The target was a metal dependent phosphohydrolase from Nitrosomonadales: MAFLTTFTGRKVDYANPQPDQINIIDIATALSRECRYAGHASHFYSVAQHSVLCSRIALPEFAIEVLLHDAAEAYLKDIPSPLKAMLPDYKLLEERFDQAVRVHFGLPEQPSPAVKEADNILLVTEIRDLFGGRVLHKTPIAAEPMSDRIWPLSPETAKDQFMDRFNFLSR

The starting design was an 80-residue minibinder: ERFFKLFKDAKSYDEFFELLEKEDPELFKKLIDYNFKKGGNQFLIDLDQLYYFFKDGQITEEELEKRFDEIMEKFEKKVQ

Modelled complex:
């Protein structure tokens, strides 16, 4: 009773996720429909688009890992950090899914620093661009935002963007 | 400018940069060096977003060309 039937018809075992249950089409489909910031940004903004933009910031040798750094959220959703901190069982599941994803795609077992570096740049940029002038109370982040603003995409185009990037990087 | 047709008609943004590398390897090298050596200048991101914003139907081809030319002109001034 702990299974998810995915977009491609795969069964994913939440109790014990396995690398062979992971599929890139399921990831791209789910992430393109997953709102960043629990849906409270000024516009729809997907985890898929976030992931592609992060991969552009990273040096090419880290780009595929950075693209996939939030892939577990395709199965577990994007939970706000304050809520996640109250859910230790969720953190355990997240770690298991992260490892299943990393094994499936042949990524380093431990996250490279490039992941956090790219994520921080996108975080400050997203806060600048996607909250309609609202001031968010948060821990200061020592990163400089992107020079241009973020242009949120529809789910369909964000899925295409994500798949295009993955297909190029995995060649 | 001279690469707009390649940009508009590419199957993906990454394909455009493969084509650019073949057509003008020197410009391509300058673009990569500038983007990654200038402490996070995000020209690659600006063009990526423009490409998909157009594919998303949010701007016309005329506006796409205008924005593409502005981005490329700004970049070319910085690396020439």
């Amino acid at each position: 009773m702990a299974f998810l039937t995915t977009f491609t018809g795969r069964k994913v075992d939440y109790a014990n996720p396995q690398p062979d249950q992971i599929n890139i089409i399921d990831i791209a489909t789910a992430l393109s429909r997953e709102c960043r910031y629990a849906g409270h940004a000024s516009h729809f903004y997907s985890v898929a688009q976030h992931s592609v933009l992060c991969s552009r910031i990273a040096l090419p040798e880290f780009a595929i890992e950075v693209l996939l750094h939030d892939a577990a959220e395709a199965y577990l959703k994007d939970i706000p950090s304050p809520l996640k901190a109250m859910l230790p069982d969720y953190k355990l599941l997240e770690e298991r899914f992260d490892q299943a994803v990393r094994v499936h795609f042949g990524l380093p077992e431990q996250p490279s620093p490039a992941v956090k570096e790219a994520d921080n740049i996108l975080l400050v940029t997203e806060i600048r661009d996607l909250f309609g002038g609202r001031v968010l109370h948060k821990t200061p982040i020592a990163a400089e935002p992107m020079s241009d603003r973020i242009w949120p995409l529809s789910p369909e185009t964000a899925k295409d963007q994500f798949m295009d990037r993955f297909n190029f990087l995995s060649r | 400018e001279r690469f707009f047709k390649l940009f508009k008609d590419a199957k993906s943004y990454d394909e455009f940069f493969e084509l650019l590398e073949k057509e003008d390897p020197e410009l391509f090298k300058k673009l990569i060096d500038y983007n990654f050596k200038k402490g996070g200048n995000q020209f690659l991101i600006d063009l990526d977003q423009l490409y998909y914003f157009f594919k998303d139907g949010q701007i016309t081809e005329e506006e796409l060309e205008k924005r593409f030319d502005e981005i490329m002109e700004k970049f070319e001034k910085k690396v020439q």

The site comprised the target's helical surfaces around L53–I57 and T157–F168, together with its M146–S154 loop. Binder helix 4 lay across all three, while helix 2 faced target R56, R165 and F168, and helix 3 reached target L59 and P60. All structures, and every gain, loss or tie in binding, were computed rather than measured.

## Design 1: F36→L + D56→E

Binder F36, in helix 3, rested against target L59 and P60, while D56, in helix 4, hydrogen-bonded to target S154 and T157. With both changed, predicted affinity fell sharply, and the start remained the working design. No reliable pose emerged. Glutamate keeps the charge but may overreach those hydrogen bonds, though the smaller residue at 36 could also have contributed.

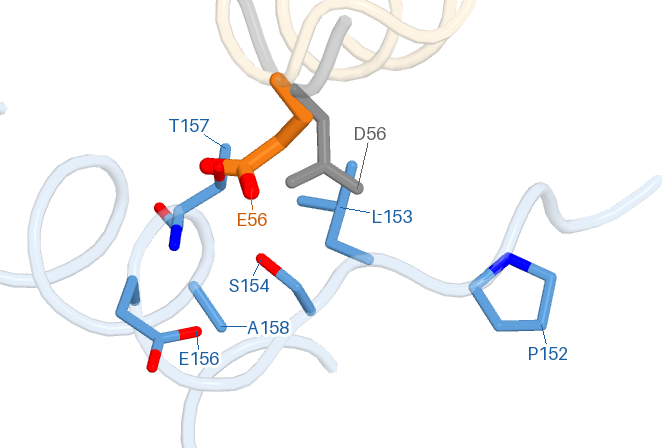
D56→E is overlaid on the earlier pose near target S154 and T157, with the old side chain gray, the new one orange and target residues blue. Dashes in these pictures mark polar contacts in a single prediction; the text goes by what most predictions agree on, which may be fewer bonds.

## Design 2: Q42→H + D56→H

In helix 4, Q42 touched target M146 and bonded to the S147 backbone, while D56 held target S154 and T157. The computed verdict was a much worse binder, with no dependable placement. Rigid imidazole rings may have been unable to reproduce the original hydrogen-bond geometry.

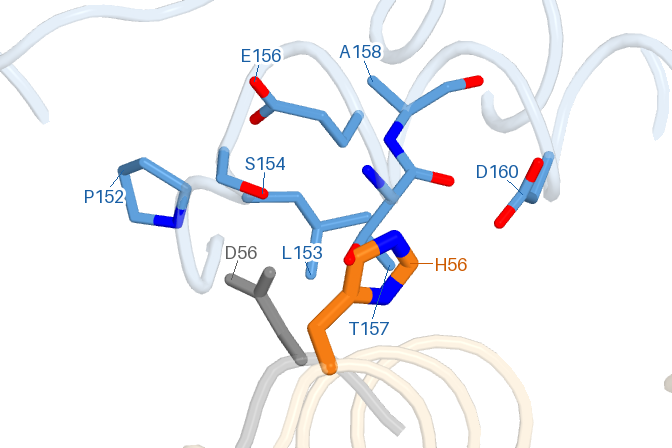
D56→H is overlaid on the earlier pose beside target S154, T157 and D160.

## Design 3: D14→Q + D46→E

Binder D14, in helix 2, formed salt bridges with target R56 and R165; D46, in helix 4, sat near the like-charged target D148. Predicted binding went up, and this became the working design.

Q14 lost both bridges but stayed against target F168, and E46 now packed against D148 despite the charge. Hydrogen bonds appeared from binder N41 to the target's R56 backbone and from binder Q49 to target D148. These small adjustments may have outweighed the lost bridges.

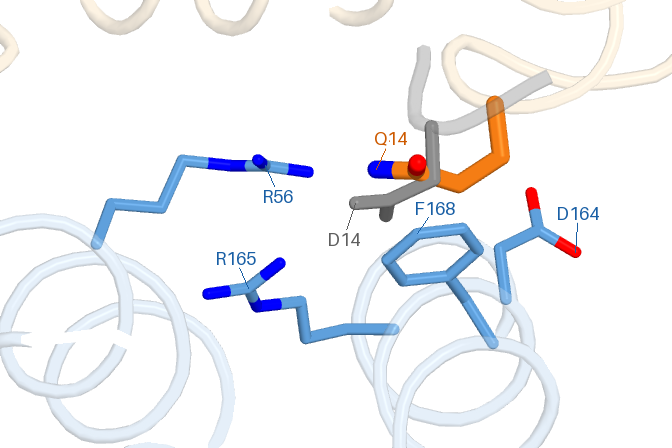
D14→Q is shown with target R56, R165 and F168.

## Design 4: D56→Q + Q58→I

Binder D56 still engaged target L153, S154 and T157, and Q58, in the following loop, bonded to the target's P152 backbone. A binder carrying both changes was expected to lose much of its affinity. Its pose was unresolved, but isoleucine has no hydrogen-bonding side chain, and a longer, neutral amide may have been a poor substitute for aspartate.

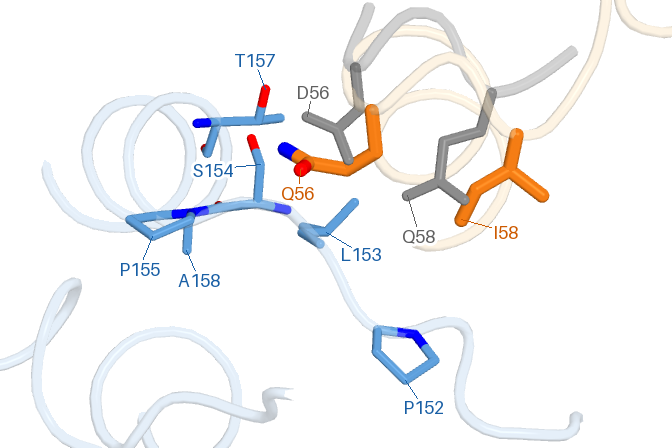
D56→Q + Q58→I is overlaid on the earlier pose near target P152, S154 and T157.

## Design 5: S12→N + Q42→V + Y52→R

Binder loop residue S12 touched target D164, and Q42 bonded to target S147. Y52, in helix 4, lay against target L153, T157 and Q161 and bonded to D164. The prediction was a far weaker binder that could not be placed reliably. Losing the tyrosine's broad contact is a plausible cause, although valine also removed a polar group.

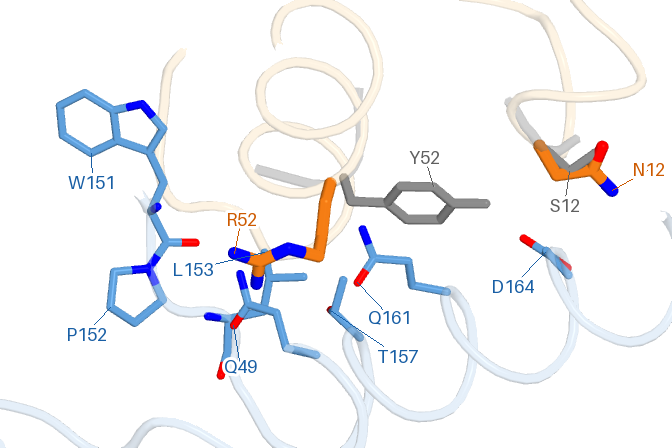
Y52→R + S12→N is overlaid on the earlier pose by target L153, Q161 and D164.

## Design 6: N41→G + I45→F

Binder loop residue N41 bonded to the backbone of target R56 and I57, while I45, in helix 4, touched target R56 and M146. Modelled binding rose, and both changes entered the working design.

F45 kept those neighbors and also reached target L53, I57, L122 and D148. G41 only grazed the surface; elsewhere, binder F53 met target L153 and binder S12 left D164. The ring probably filled a largely hydrophobic pocket better, though glycine's share cannot be separated.

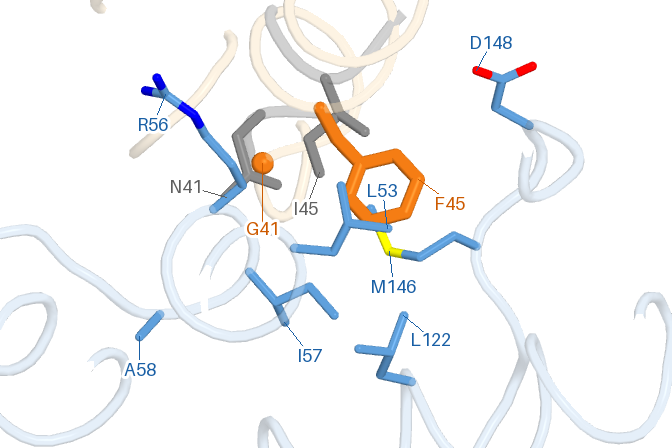
I45→F + N41→G is shown among target L53, R56, I57, L122 and M146.

## Design 7: F45→K + D48→Y

Binder F45 occupied that pocket, and D48, a turn along, made a salt bridge to target R56 and a hydrogen bond to Q161. With this pair, computed affinity dropped steeply, and no trustworthy complex resulted. Lysine would bring charge into greasy surroundings, while tyrosine would deprive R56 of a counter-charge.

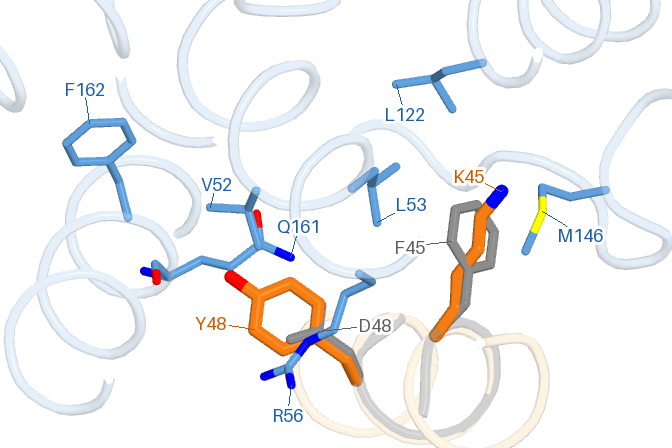
F45→K + D48→Y is overlaid on the earlier pose near target L53, R56, M146 and Q161.

## Design 8: G41→D + Y52→R + R67→F

Binder G41 brushed target R56 and M146, and R67, in helix 5, brushed target W151, whereas Y52 was well seated between target L153 and D164. This was probably a much worse binder. Its placement was uncertain, but suspicion falls on Y52, the only one of the three with substantial contacts to lose.

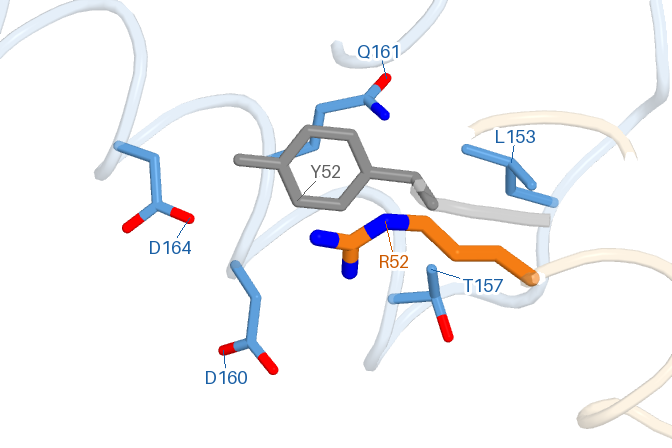
Y52→R is shown with target L153, T157, Q161 and D164.

## Design 9: K55→T + D56→L

In helix 4, K55 scarcely reached target T157, while its neighbor D56 bonded to both T157 and S154. Predicted binding went far down. The binder adopted a different pose, with T55 against target F168 and L56 lacking a steady partner. This suggests that the aspartate's hydrogen bonds had helped hold the helix in register.

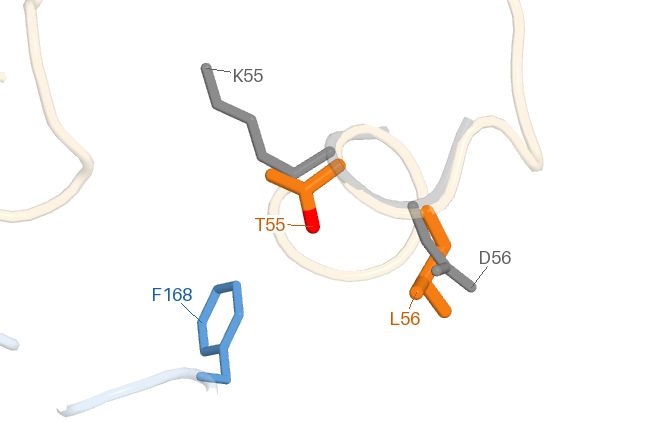
D56→L + K55→T is shown near target F168, with the old binder overlaid on the new pose.

## Design 10: Q14→L + F36→V

Binder Q14 leaned on target F168, and F36 on target P60. Carrying these changes, the binder was predicted to bind far more weakly. L14 retained F168, but V36 made no lasting contact, presumably being too short. Helix 4 packing also shifted: binder L50 replaced Q49 against target W151, and binder F53 left L153.

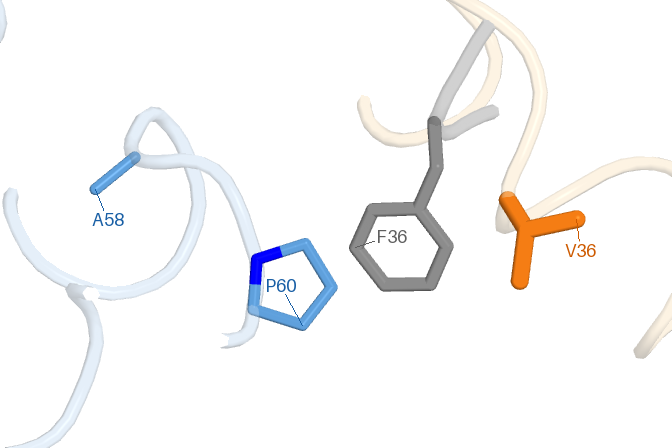
F36→V is shown beside target A58 and P60.

## Design 11: G40→Y + Q49→V

Binder loop residue G40 skimmed target I57 and M146. Binder Q49, in helix 4, touched target L53 and W151 and bonded to D148 and the backbone of R149 and W151. The forecast was a far poorer binder, without a settled pose. Valine cannot supply those hydrogen bonds, and tyrosine may have crowded the loop.

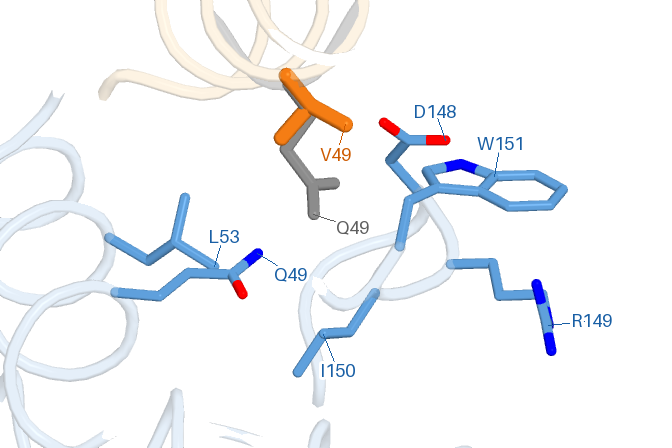
Binder Q49→V is overlaid on the earlier pose near target L53, R149 and W151.

## Design 12: E46→N + D48→L

Binder E46 lay against target D148, while D48 paired with target R56 and Q161. Computed binding fell a long way, leaving no credible pose. Neutralizing position 46 should, if anything, ease repulsion, so the loss of D48's polar contacts seems the likelier cause.

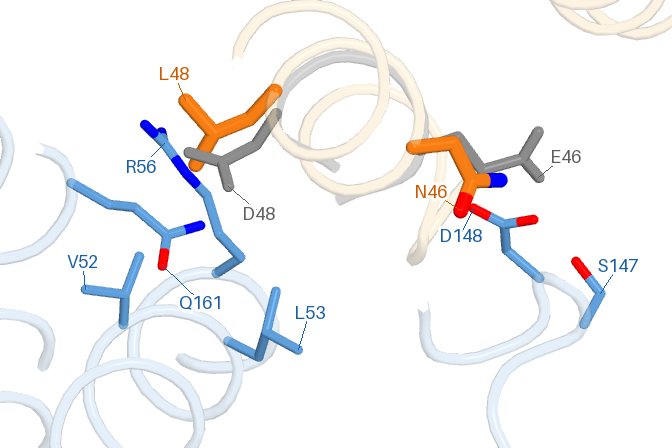
D48→L + E46→N is overlaid on the earlier pose by target R56, D148 and Q161.

## Design 13: Q14→M + D48→E

Binder Q14 touched target F168, and D48 linked target R56 and Q161. With these replacements, expected affinity was much lower. M14 kept F168 and E48 kept the salt bridge, but the Q161 bond disappeared. Binder F45 also lost target I57 and L122, and Q42 lost the target's S147 backbone. The longer acid may have nudged helix 4 out of its seat.

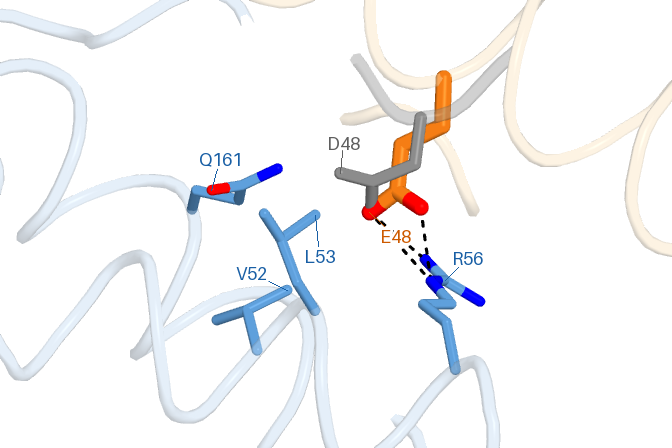
D48→E is shown with target V52, L53, R56 and Q161.

## Design 14: Y13→F + Q14→D + F17→L

In helix 2, Y13 touched target R56, Q14 touched target F168, and F17 had no consistent partner. Predicted binding increased, making this the working design.

F13 stayed on R56, which L17 just brushed. The restored D14 again bridged target R56 and R165, binder E18 regained target F168 and R171, and binder S12 returned to D164. Better charge pairing plausibly outweighed two lost contacts, binder F45 with R56 and F53 with target L153, though no change was tested alone.

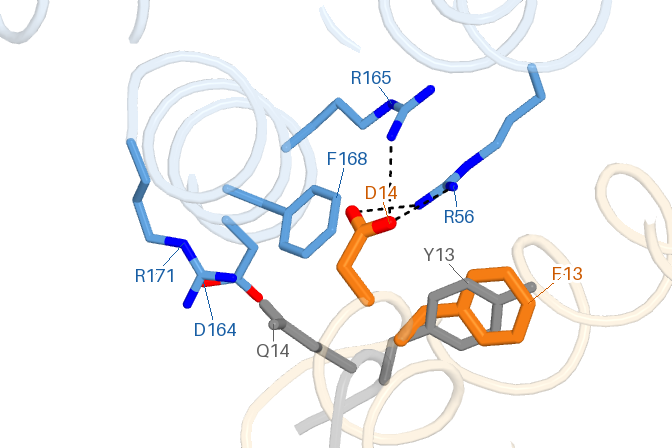
Q14→D + Y13→F is shown with target R56, R165, F168 and R171.

## Design 15: F45→Y + D56→R

Binder F45 sat among target L53, I57, L122 and M146, and D56 bonded to target S154 and T157. The likely result was a much weaker binder, with no convincing pose. Arginine is long and oppositely charged, so it probably could not replace the aspartate; burying a hydroxyl at 45 may have added a penalty.

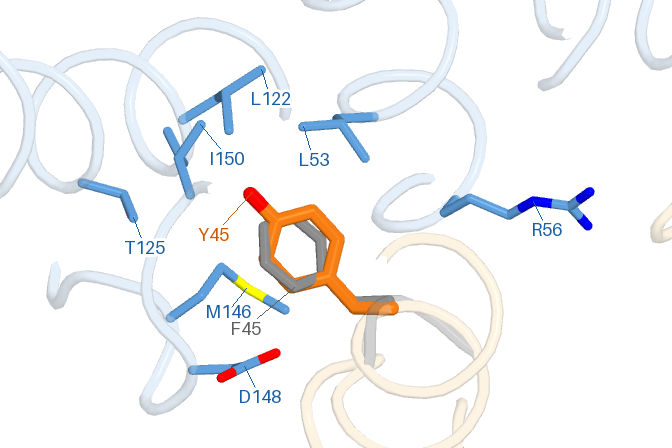
F45→Y is overlaid on the earlier pose among target L53, L122 and M146.

## Design 16: F36→H + D48→E

Binder F36 covered target L59 and P60, and D48 held target R56 and Q161. With both substituted, modelled affinity declined. H36 kept only L59, and E48 again preserved the salt bridge but lost Q161. A new contact between binder L44 and target R56 apparently did not compensate.

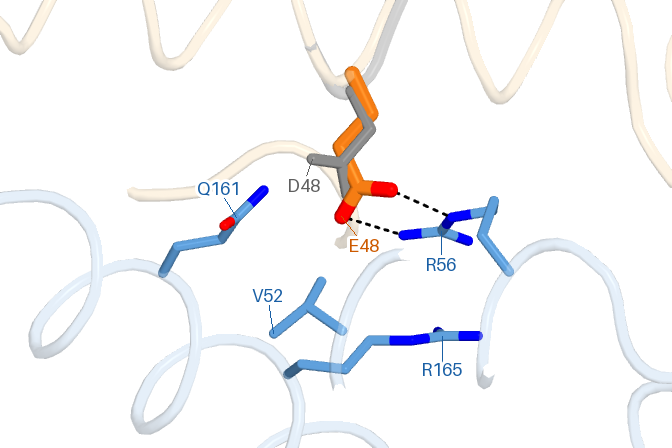
D48→E is shown beside target R56, Q161 and R165.

## Design 17: Y52→R + K55→Y

Binder Y52 spanned target L153, T157, Q161 and D164, while K55 lightly touched T157. The prediction was a far worse binder, and its pose was indeterminate. Arginine might in principle pair with D164, but it probably lacked the ring's fit, and a tyrosine one turn away offered no rescue.

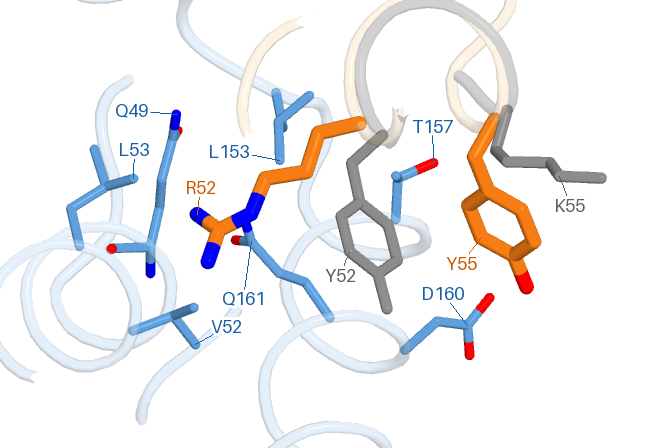
Y52→R + K55→Y is overlaid on the earlier pose near target L153, T157 and Q161.

## Design 18: S12→T + F36→Y + E46→A

Binder S12 touched target D164, F36 lay on target L59 and P60, and E46 abutted target D148. Predicted binding stayed about level, and the changes were not carried forward. All three replacements kept their packing partners, which may explain the tie. Alanine removed the like-charge pairing with no evident net benefit.

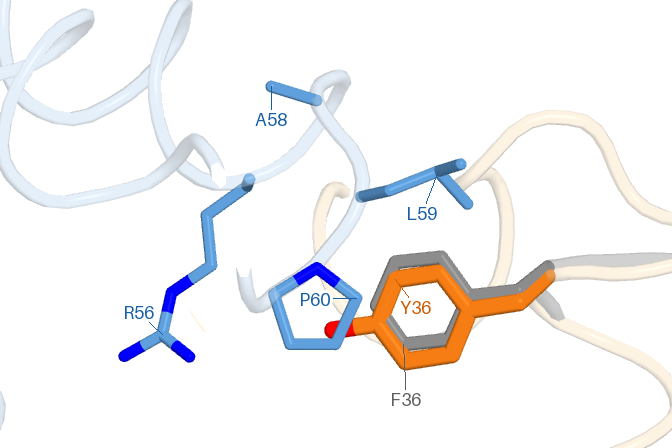
F36→Y is shown with target L59 and P60.

## What the target wants

Design 14 was the best overall, with far better predicted binding than the start. It carried Y13→F + F17→L + N41→G + I45→F + D46→E: ERFFKLFKDAKSFDEFLELLEKEDPELFKKLIDYNFKKGGGQFLFELDQLYYFFKDGQITEEELEKRFDEIMEKFEKKVQ

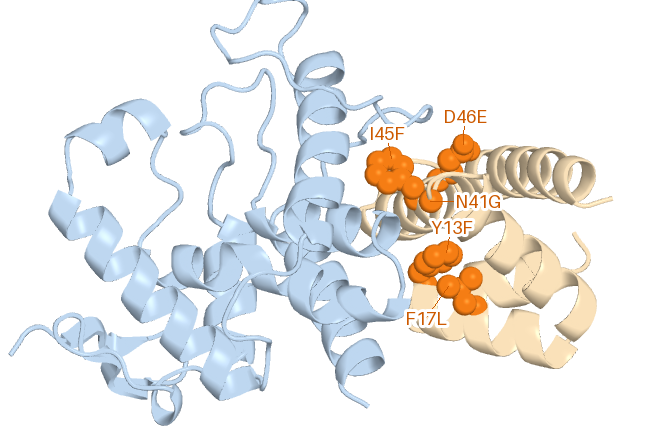
The whole final complex is shown with the target pale blue, the binder pale orange and side chains that differ from the start as orange spheres.

The predictions favor an interface carried by binder helix 4. It should offer phenylalanine at 45 for the pocket formed by target L53, I57, L122 and M146, and aspartate at 48 to engage both target R56 and Q161. Glutamine at 49 suits the target's R149 and W151 backbone, tyrosine at 52 covers target L153, T157, Q161 and D164, and aspartate at 56 suits target S154 and T157.

Around that core, they favor acids at binder 14 and 18 facing the target's arginines, although glutamine at 14 was workable, and phenylalanine or tyrosine at 36 over target L59 and P60. Binder positions 12 and 46 appeared more forgiving.

They argue against lysine at 45, valine at 49, arginine at 52, smaller side chains at 36, and replacing D48 or D56, even with glutamate. Because every design combined changes, these preferences remain inferences, firmest at 48, 52 and 56, where predicted losses recurred alongside different companion changes.